# Fitting a nanobody to an ArsR-type domain

How does a binder grip a surface that is both greasy and acidic? This largely helical site on an HTH arsR-type domain-containing protein from Taibaiella soli places tyrosines and small hydrophobic residues beside carboxylates, which are costly to bury without a polar partner.

Target sequence: MFFQIYHSAFLNFMKLVSAYFLRQNLHMDSTHSFTKYQNDLAGIARVIAHPARIAILQYLSAVHDASFDYILDDLELEPEALGVHLKELENSGFIRKIKQDEDFHYFIDTLSWNKCKEILMGFFKEVPKNNNRCD

Starting nanobody: QVQLVETGGGLVQAGGSLRLSCAASGNTSIIGLMGWFRQAPGKQRELVAAIKILGITKYADSVKGRFTISRDNTKGSVYLQMNSLKPEDTAVYYCAASDRGSFGSEFEYWGRGTQVTVSS

This is the structural model for those sequences.
């Protein structure tokens, strides 16, 4: 049924419409299917591809948990910027928050941290075939 | 809740070096800011150096280039490497810590101090 529509009198029209939607709806770097591993690694890299998010993760690795104000005191960020980065990290699953008294406290999600560690370390374990070049 | 113990003080000749160590112990509070203060006879206690969890540092002008502060977050320790010591550096050196990480924060925890004496 769908294939027969492509064989209709408007086959050239369907090719044009398909190309138009690909240009309008896709980033040009995603024209084929990637593996789960490639997508997972790219997702991790995207989340940590900001110095502020790296600093937040390093800070939270050095403590059990912390409120917004404690994180802010140690980082040299605007409060609004810290809020945006904490939300990105929470949405990605790198950190969680819990309500403690009247404040939210943030902490590393250990399962996600260990999974991300394995994915990143696994990627770099492969030795490039030109490893023994001396130039 | 946090107890600070200094070690490494002593007598040294001018131009020499000393390394102070401070171990923090106690319950699981955040230790955001750690630092060293000193008090010479007849003078007010002054900040020598401070360091945040992520390693951002602040130094008194009189010690810049000669002293280096560092911390080990795993051990809860802070260190002061003092090089090119001068007689003017003679003082009791105190380890201090704050739960908060801002350099403007008041320090809540204090060690007993360790004597550093620099002879001419």
């Amino acid at each position: 049924m769908f294939f027969q529509i492509y064989h209709s009198a408007f086959l050239n029209f369907m090719k044009l419409v398909s190309a138009y939607f690909l240009r309008q709806n896709l980033h040009m770097d995603s024209t084929h299917s990637f593996t789960k591993y490639q997508n997972d690694l790219a997702g991790i890299a995207r989340v940590i591809a900001h110095p502020a998010r790296i600093a937040i993760l390093q800070y939270l690795s050095a403590v059990h948990d912390a409120s917004f104000d404690y994180i802010l005191d140690d980082l040299e960020l605007e409060p609004e910027a810290l809020g945006v980065h904490l939300k990105e990290l929470e949405n990605s699953g790198f950190i969680r928050k819990i309500k403690q008294d009247e404040d939210f406290h943030y902490f590393i999600d250990t399962l996600s941290w260990n999974k991300c560690k394995e994915i990143l370390m696994g990627f770099f374990k492969e030795v490039p075939k030109n490893n023994n070049r001396c130039d | 809740q946090v107890q600070l113990v200094e070690t490494g003080g002593g007598l040294v000749q001018a131009g020499g070096s000393l390394r102070l160590s401070c171990a923090a112990s106690g319950n699981t509070s955040i230790i955001g800011l750690m630092g060293w203060f000193r008090q010479a006879p007849g003078k007010q206690r002054e900040l020598v150096a401070a360091i945040k969890i992520l390693g951002i540092t602040k130094y008194a002008d009189s010690v810049k280039g000669r002293f280096t502060i560092s911390r080990d977050n795993t051990k809860g320790s802070v260190y002061l490497q003092m090089n090119s010591l001068k007689p003017e550096d003679t003082a009791v050196y105190y380890c201090a810590a704050s739960d908060r990480g801002s350099f403007g924060s008041e320090f809540e925890y204090w060690g007993r101090g360790t004597q550093v004496t620099v002879s001419s």

Every structure and effect described here rests on a computed prediction of the interface, not on measurement. Numbering is sequential along each chain and follows no antibody scheme. The starting nanobody is the current lead until a variant surpasses it.

## G32S and D99Q

The binder's Gly32, in CDR1, grazes target Asp74, while Asp99, in CDR3, rests on target Tyr70. Would G32S with D99Q improve, impair or maintain binding?

They likely impair it. The variant has no reliable placement on the target, and neither replacement can be blamed alone.

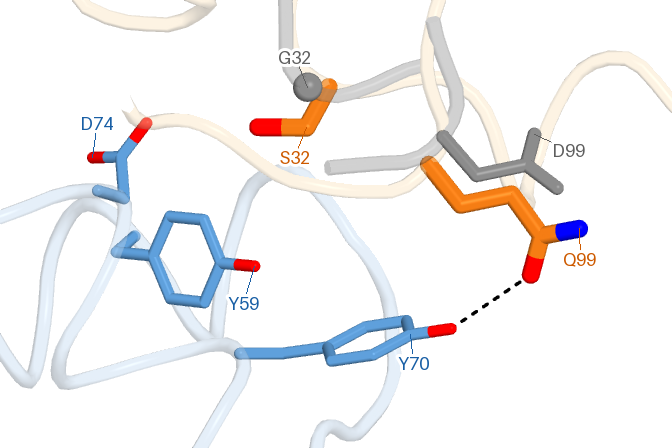
G32S and D99Q near target Tyr59, Tyr70 and Asp74, with old side chains gray, new ones orange and target residues blue. These views use one predicted model apiece and draw its polar contacts as dashes; the text counts only contacts that most of the models share.

## L54F and R100P

In the binder, CDR2's Leu54 nestles against target Ala55, Gln58 and Tyr59, while CDR3's Arg100 lies on target Tyr70 and forms a salt bridge with Asp73. Would the L54F and R100P variant be preferred over the current lead?

No, the lead is predicted to bind far better. No dependable pose emerges. Phenylalanine adds bulk, while proline removes a charge and constrains the backbone, so either could be responsible.

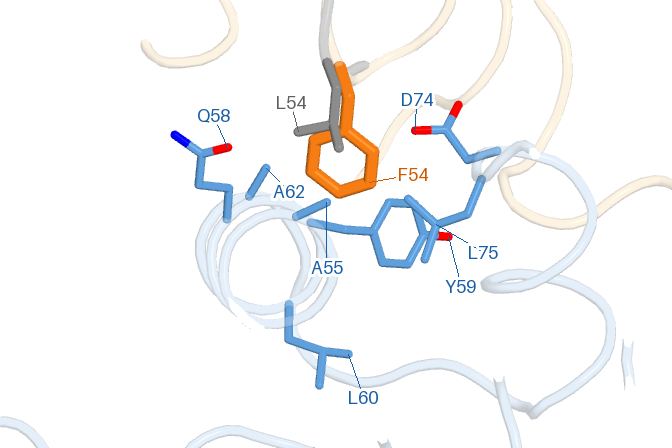
L54F laid onto the earlier design's pose, near target Ala55, Gln58 and Tyr59.

## K52N and L54V

The binder's Lys52, in CDR2, leans on target Asp74, and Leu54 covers the patch around target Tyr59. With K52N and L54V, does the nanobody hold on as well as before?

No, it is expected to hold on far less well, and its position becomes uncertain. Both side chains shorten and one loses its charge, which may leave their partners out of reach.

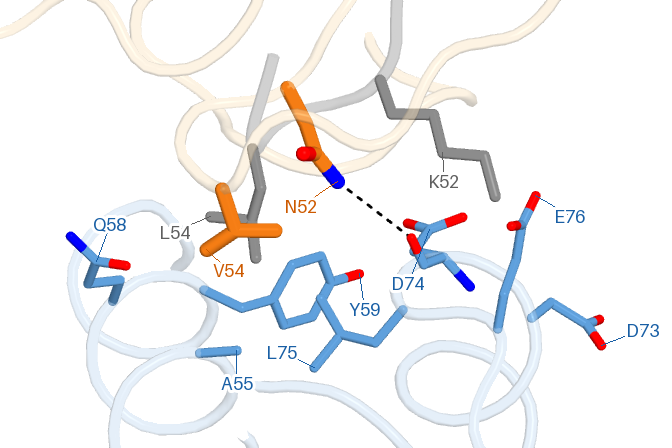
K52N and L54V near target Ala55, Gln58, Tyr59 and Asp74.

## G32Q

The binder's Gly32 only brushes target Asp74. Does G32Q hurt binding?

Yes, predicted binding suffers badly. With no trustworthy pose, the cause is an inference: this position may lack room for a side chain, or need a backbone shape that glycine allows.

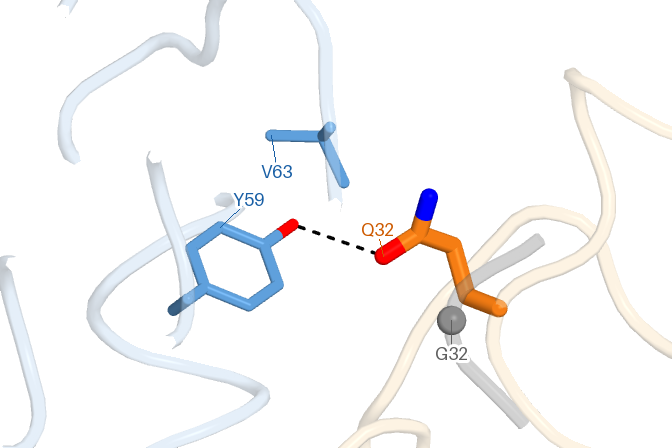
G32Q beside target Tyr59 and Val63.

## D99F and S102T

In the binder's CDR3, Asp99 touches target Tyr70 and Ser102 touches target Asp73. Do D99F and S102T weaken or strengthen the association?

They greatly weaken the modelled association, leaving no clear pose. A phenyl ring might seem a natural partner for tyrosine, but it or the branched threonine may disturb the loop.

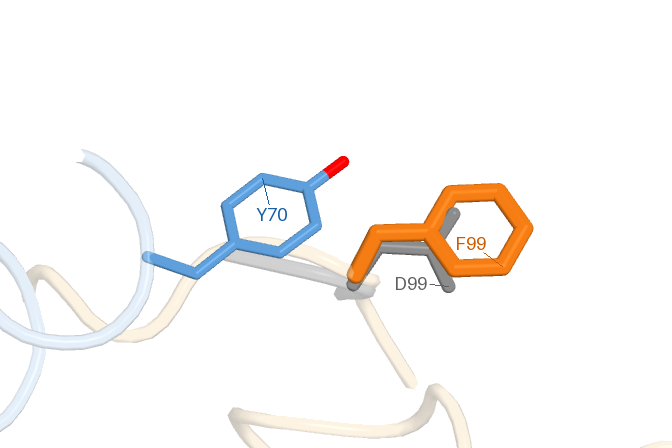
D99F beside target Tyr70.

## R100H

The binder's Arg100 engages both Tyr70 and Asp73 of the target. Should we expect R100H to improve, impair or maintain binding?

It likely impairs binding severely, and no convincing complex forms. Histidine is shorter and mostly neutral, so it probably cannot lie along the ring while pairing with the carboxylate.

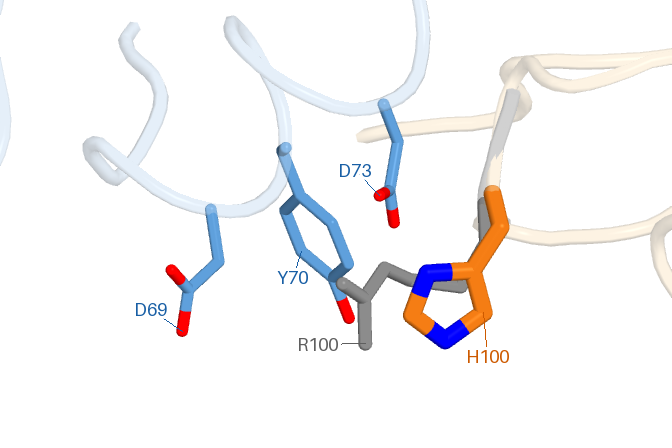
R100H near target Asp69, Tyr70 and Asp73.

## I30V, K52Q and R100E

The binder's Ile30, in CDR1, contacts target Val63, Ala66 and Tyr70. Its Lys52 and Arg100 meet target Asp74 and Asp73, respectively. Would a variant with I30V, K52Q and R100E be the better choice?

No, the current lead is computed to bind far better. The variant cannot be placed reliably. Losing two positive charges and adding a negative one plausibly sits badly with this acidic surface, though the three replacements are not separated.

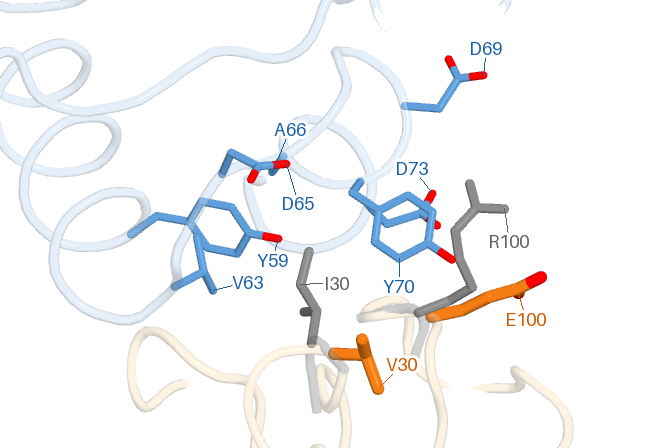
I30V and R100E laid onto the earlier design's pose, near target Val63, Ala66, Tyr70 and Asp73.

## G32Y and L54V

The binder's Gly32 skims target Asp74, and Leu54 sits against target Ala55, Gln58 and Tyr59. Is the grip as good after G32Y and L54V?

No, the predicted grip is much poorer, with no settled pose. Tyrosine may crowd one spot, or valine may underfill the other.

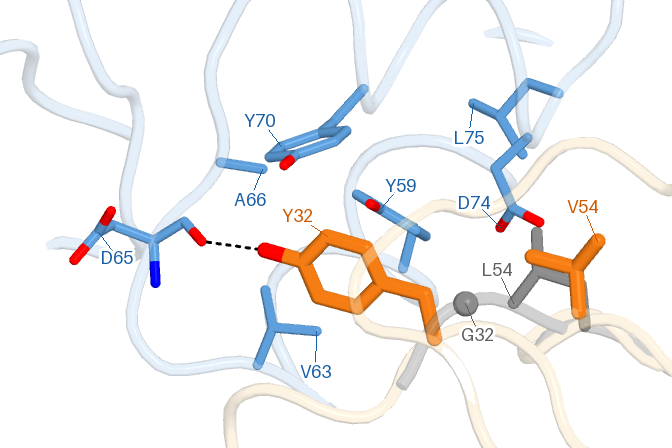
G32Y and L54V with target Tyr59, Val63, Tyr70 and Asp74.

## I53V and S102K

The binder's Ile53, in CDR2, presses on target Tyr59, and Ser102 meets target Asp73. Do I53V and S102K hurt binding?

No, they are predicted to help, and both enter the current lead. Val53 keeps Tyr59 and adds contact and a backbone hydrogen bond with target Asp74. Lys102 still touches Asp73. Elsewhere, binder Lys52 reaches target Glu76, while binder Ile30 leaves target Val63. The smaller valine may let CDR2 settle closer, and lysine may suit the nearby acids, but the credit cannot be divided.

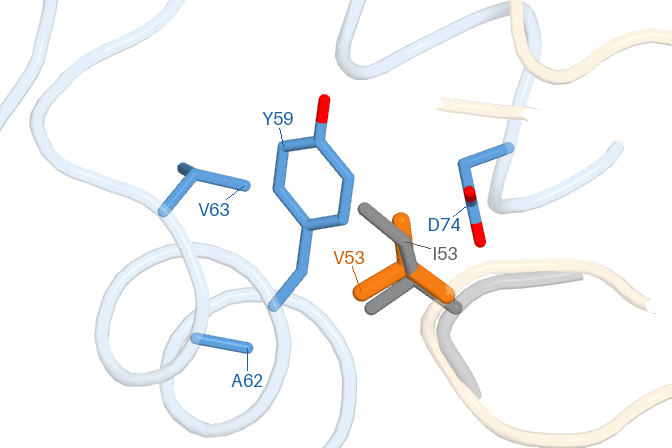
I53V among target Tyr59, Ala62, Val63 and Asp74.

## L54Y

The binder's Leu54 still lies against target Ala55, Gln58 and Tyr59. Does L54Y weaken or strengthen the association?

It sharply weakens the computed association and yields no credible pose. This single replacement suggests that the patch fits leucine's shape and accommodates a long, rigid ring poorly.

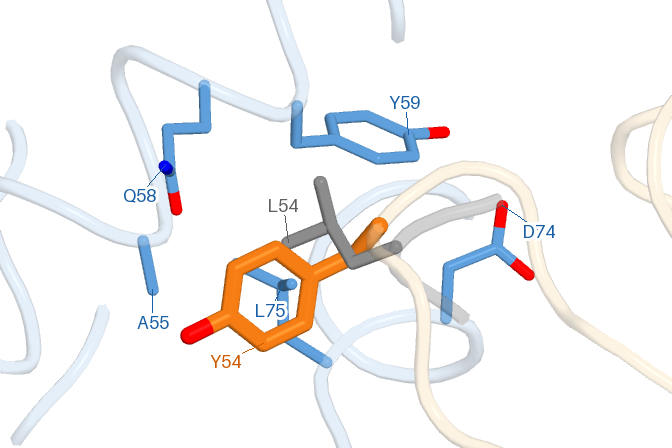
L54Y near target Ala55, Gln58 and Tyr59.

## L54Y and I56V

This round pairs L54Y, at that same patch, with I56V, where the binder's Ile56 in CDR2 just reaches target Asp74. Does the pair improve, impair or maintain binding?

It likely impairs binding greatly, and the placement is again uncertain. Trimming the nearby isoleucine apparently does not make up for the tyrosine.

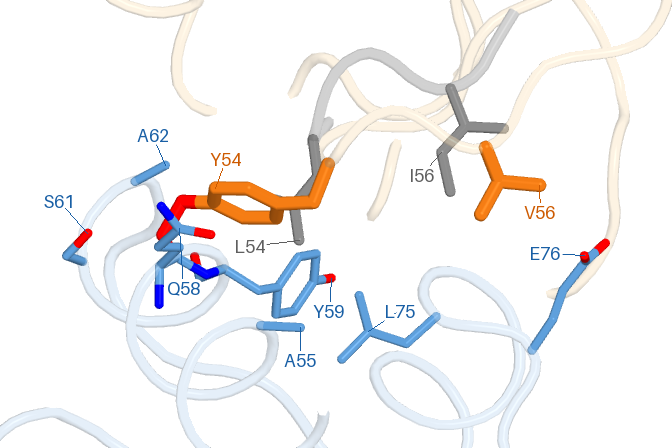
L54Y and I56V near target Ala55, Gln58, Tyr59 and Leu75.

## F103W

The binder's Phe103, in CDR3, makes only glancing contact with target Glu76. Would F103W be preferred over the current lead?

Yes, it is predicted to bind better and is carried forward. Trp103 makes a backbone hydrogen bond to Glu76, and binder Ile30 regains target Val63. Binder Lys52 loses its packing against Glu76, and Val53 its hydrogen bond to target Asp74. The larger ring may help by shifting how the loop sits.

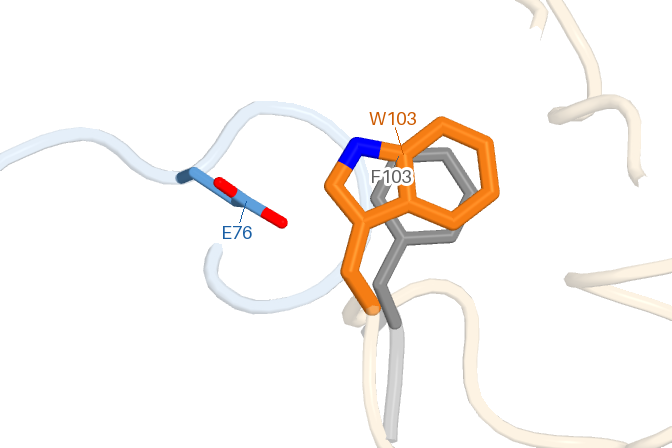
F103W beside target Glu76.

## S29R and V53I

The binder's Ser29, in CDR1, has no lasting target contact, while Val53 touches target Tyr59 and Asp74. With S29R and V53I, does the nanobody hold on as well?

Yes, about as well in the prediction, so the lead stays unchanged. Arg29 forms a salt bridge with target Asp65 and a hydrogen bond to its backbone, and binder Trp103 gains a hydrogen bond to target Glu76. However, Ile53 loses Asp74, and the binder's framework Asn73 leaves target Ala62. Gains and losses may cancel.

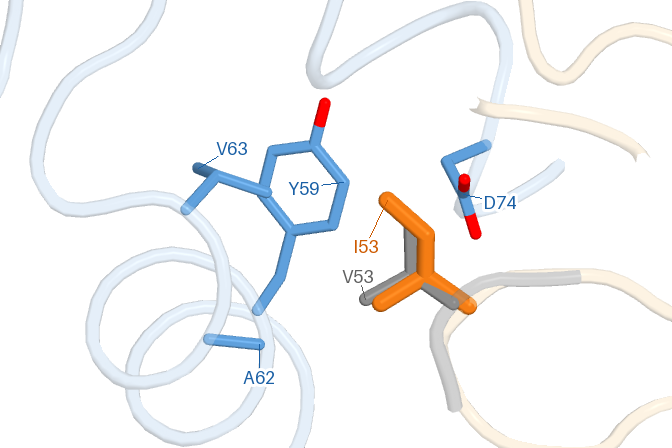
V53I among target Tyr59, Ala62, Val63 and Asp74.

## S29R, I31P and T57A

The binder's Ser29 and Ile31 in CDR1 and Thr57 in CDR2 all lack steady target contacts. Do S29R, I31P and T57A hurt binding?

No, they help modelled binding, and all three join the current lead. Arg29 hydrogen-bonds to the backbone of target Asp65, while Pro31 and Ala57 find no regular partner. Binder Ile30 trades target Ala66 and Tyr70 for Ala62, and binder Val53 adds target Val63. Proline may reshape CDR1, though this round isolates none of the three.

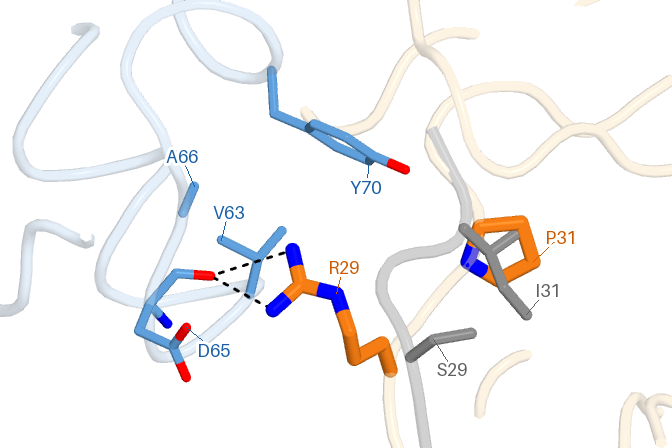
S29R and I31P near target Val63, Asp65, Ala66 and Tyr70.

## K102T

The binder's Lys102 rests against target Asp73. Does K102T weaken or strengthen the association?

It weakens the predicted association, so lysine stays. Thr102 hydrogen-bonds to Asp73, and binder Val53 and Trp103 gain hydrogen bonds to target Asp74 and Glu76, respectively. Binder Lys52 swaps its bond to the Asp74 backbone for simple packing. These contacts do not readily explain the decline, but the lost positive charge may.

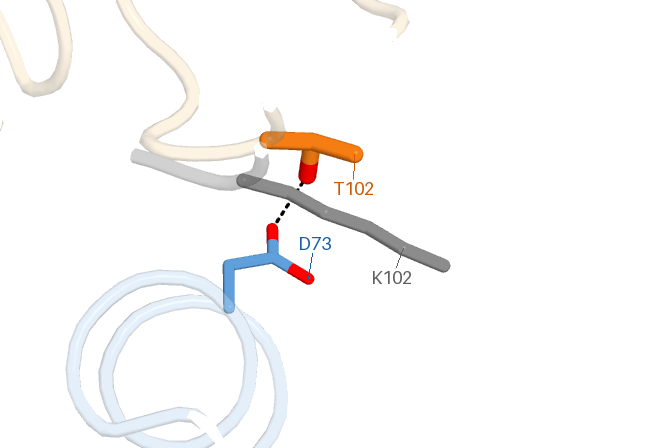
K102T beside target Asp73.

## R100N

The binder's Arg100 still lies on target Tyr70 and pairs with Asp73. Would R100N improve, impair or maintain binding?

It likely impairs binding, and arginine is kept. Asn100 touches and hydrogen-bonds to Asp73, but the salt bridge and Tyr70 contact disappear. A short, neutral amide seems to do only part of arginine's job.

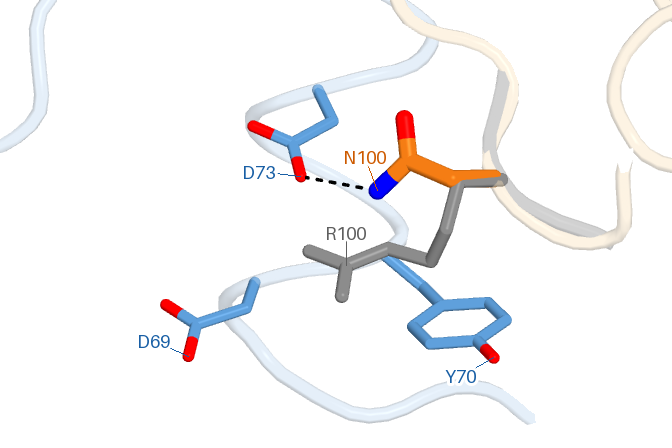
R100N near target Asp69, Tyr70 and Asp73.

## What this target wants

The best design carries S29R, I31P, I53V, T57A, S102K and F103W. It is predicted to bind far better than the starting nanobody, with moderate confidence in its interface.

Final sequence: QVQLVETGGGLVQAGGSLRLSCAASGNTRIPGLMGWFRQAPGKQRELVAAIKVLGIAKYADSVKGRFTISRDNTKGSVYLQMNSLKPEDTAVYYCAASDRGKWGSEFEYWGRGTQVTVSS

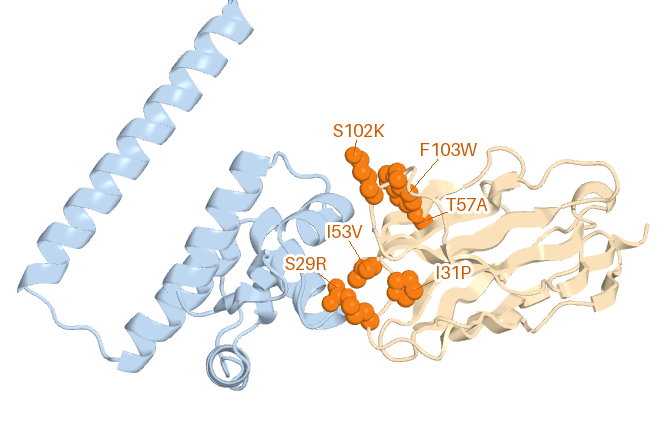
The final complex, with the target pale blue, the binder pale orange and side chains that differ from the start as orange spheres.

The predictions favor compact aliphatic side chains on the target's hydrophobic face. Binder Leu54 covers target Ala55, Gln58 and Tyr59, Val53 spans target Tyr59, Val63 and Asp74, and Ile30 meets target Ala62 and Val63. The binder's framework Asn73 also touches Ala62.

Along the acidic stretch, they favor long, positively charged side chains. Binder Arg100 joins target Tyr70 and Asp73, with Lys102 beside the same aspartate. Binder Lys52 bonds to the backbone of target Asp73 and Asp74 and forms a salt bridge with Glu76. Binder Arg29 reaches the backbone of target Asp65, though its own benefit is untested. Tryptophan is favored over phenylalanine at binder position 103, even though it is not among the final design's steady contacts.

The predictions argue against removing the charge at binder position 100 or 102, and against replacing Leu54 or Gly32. Every variant doing so fares worse, although several also carry other replacements. Extra hydrogen bonds alone do not ensure better predicted binding here.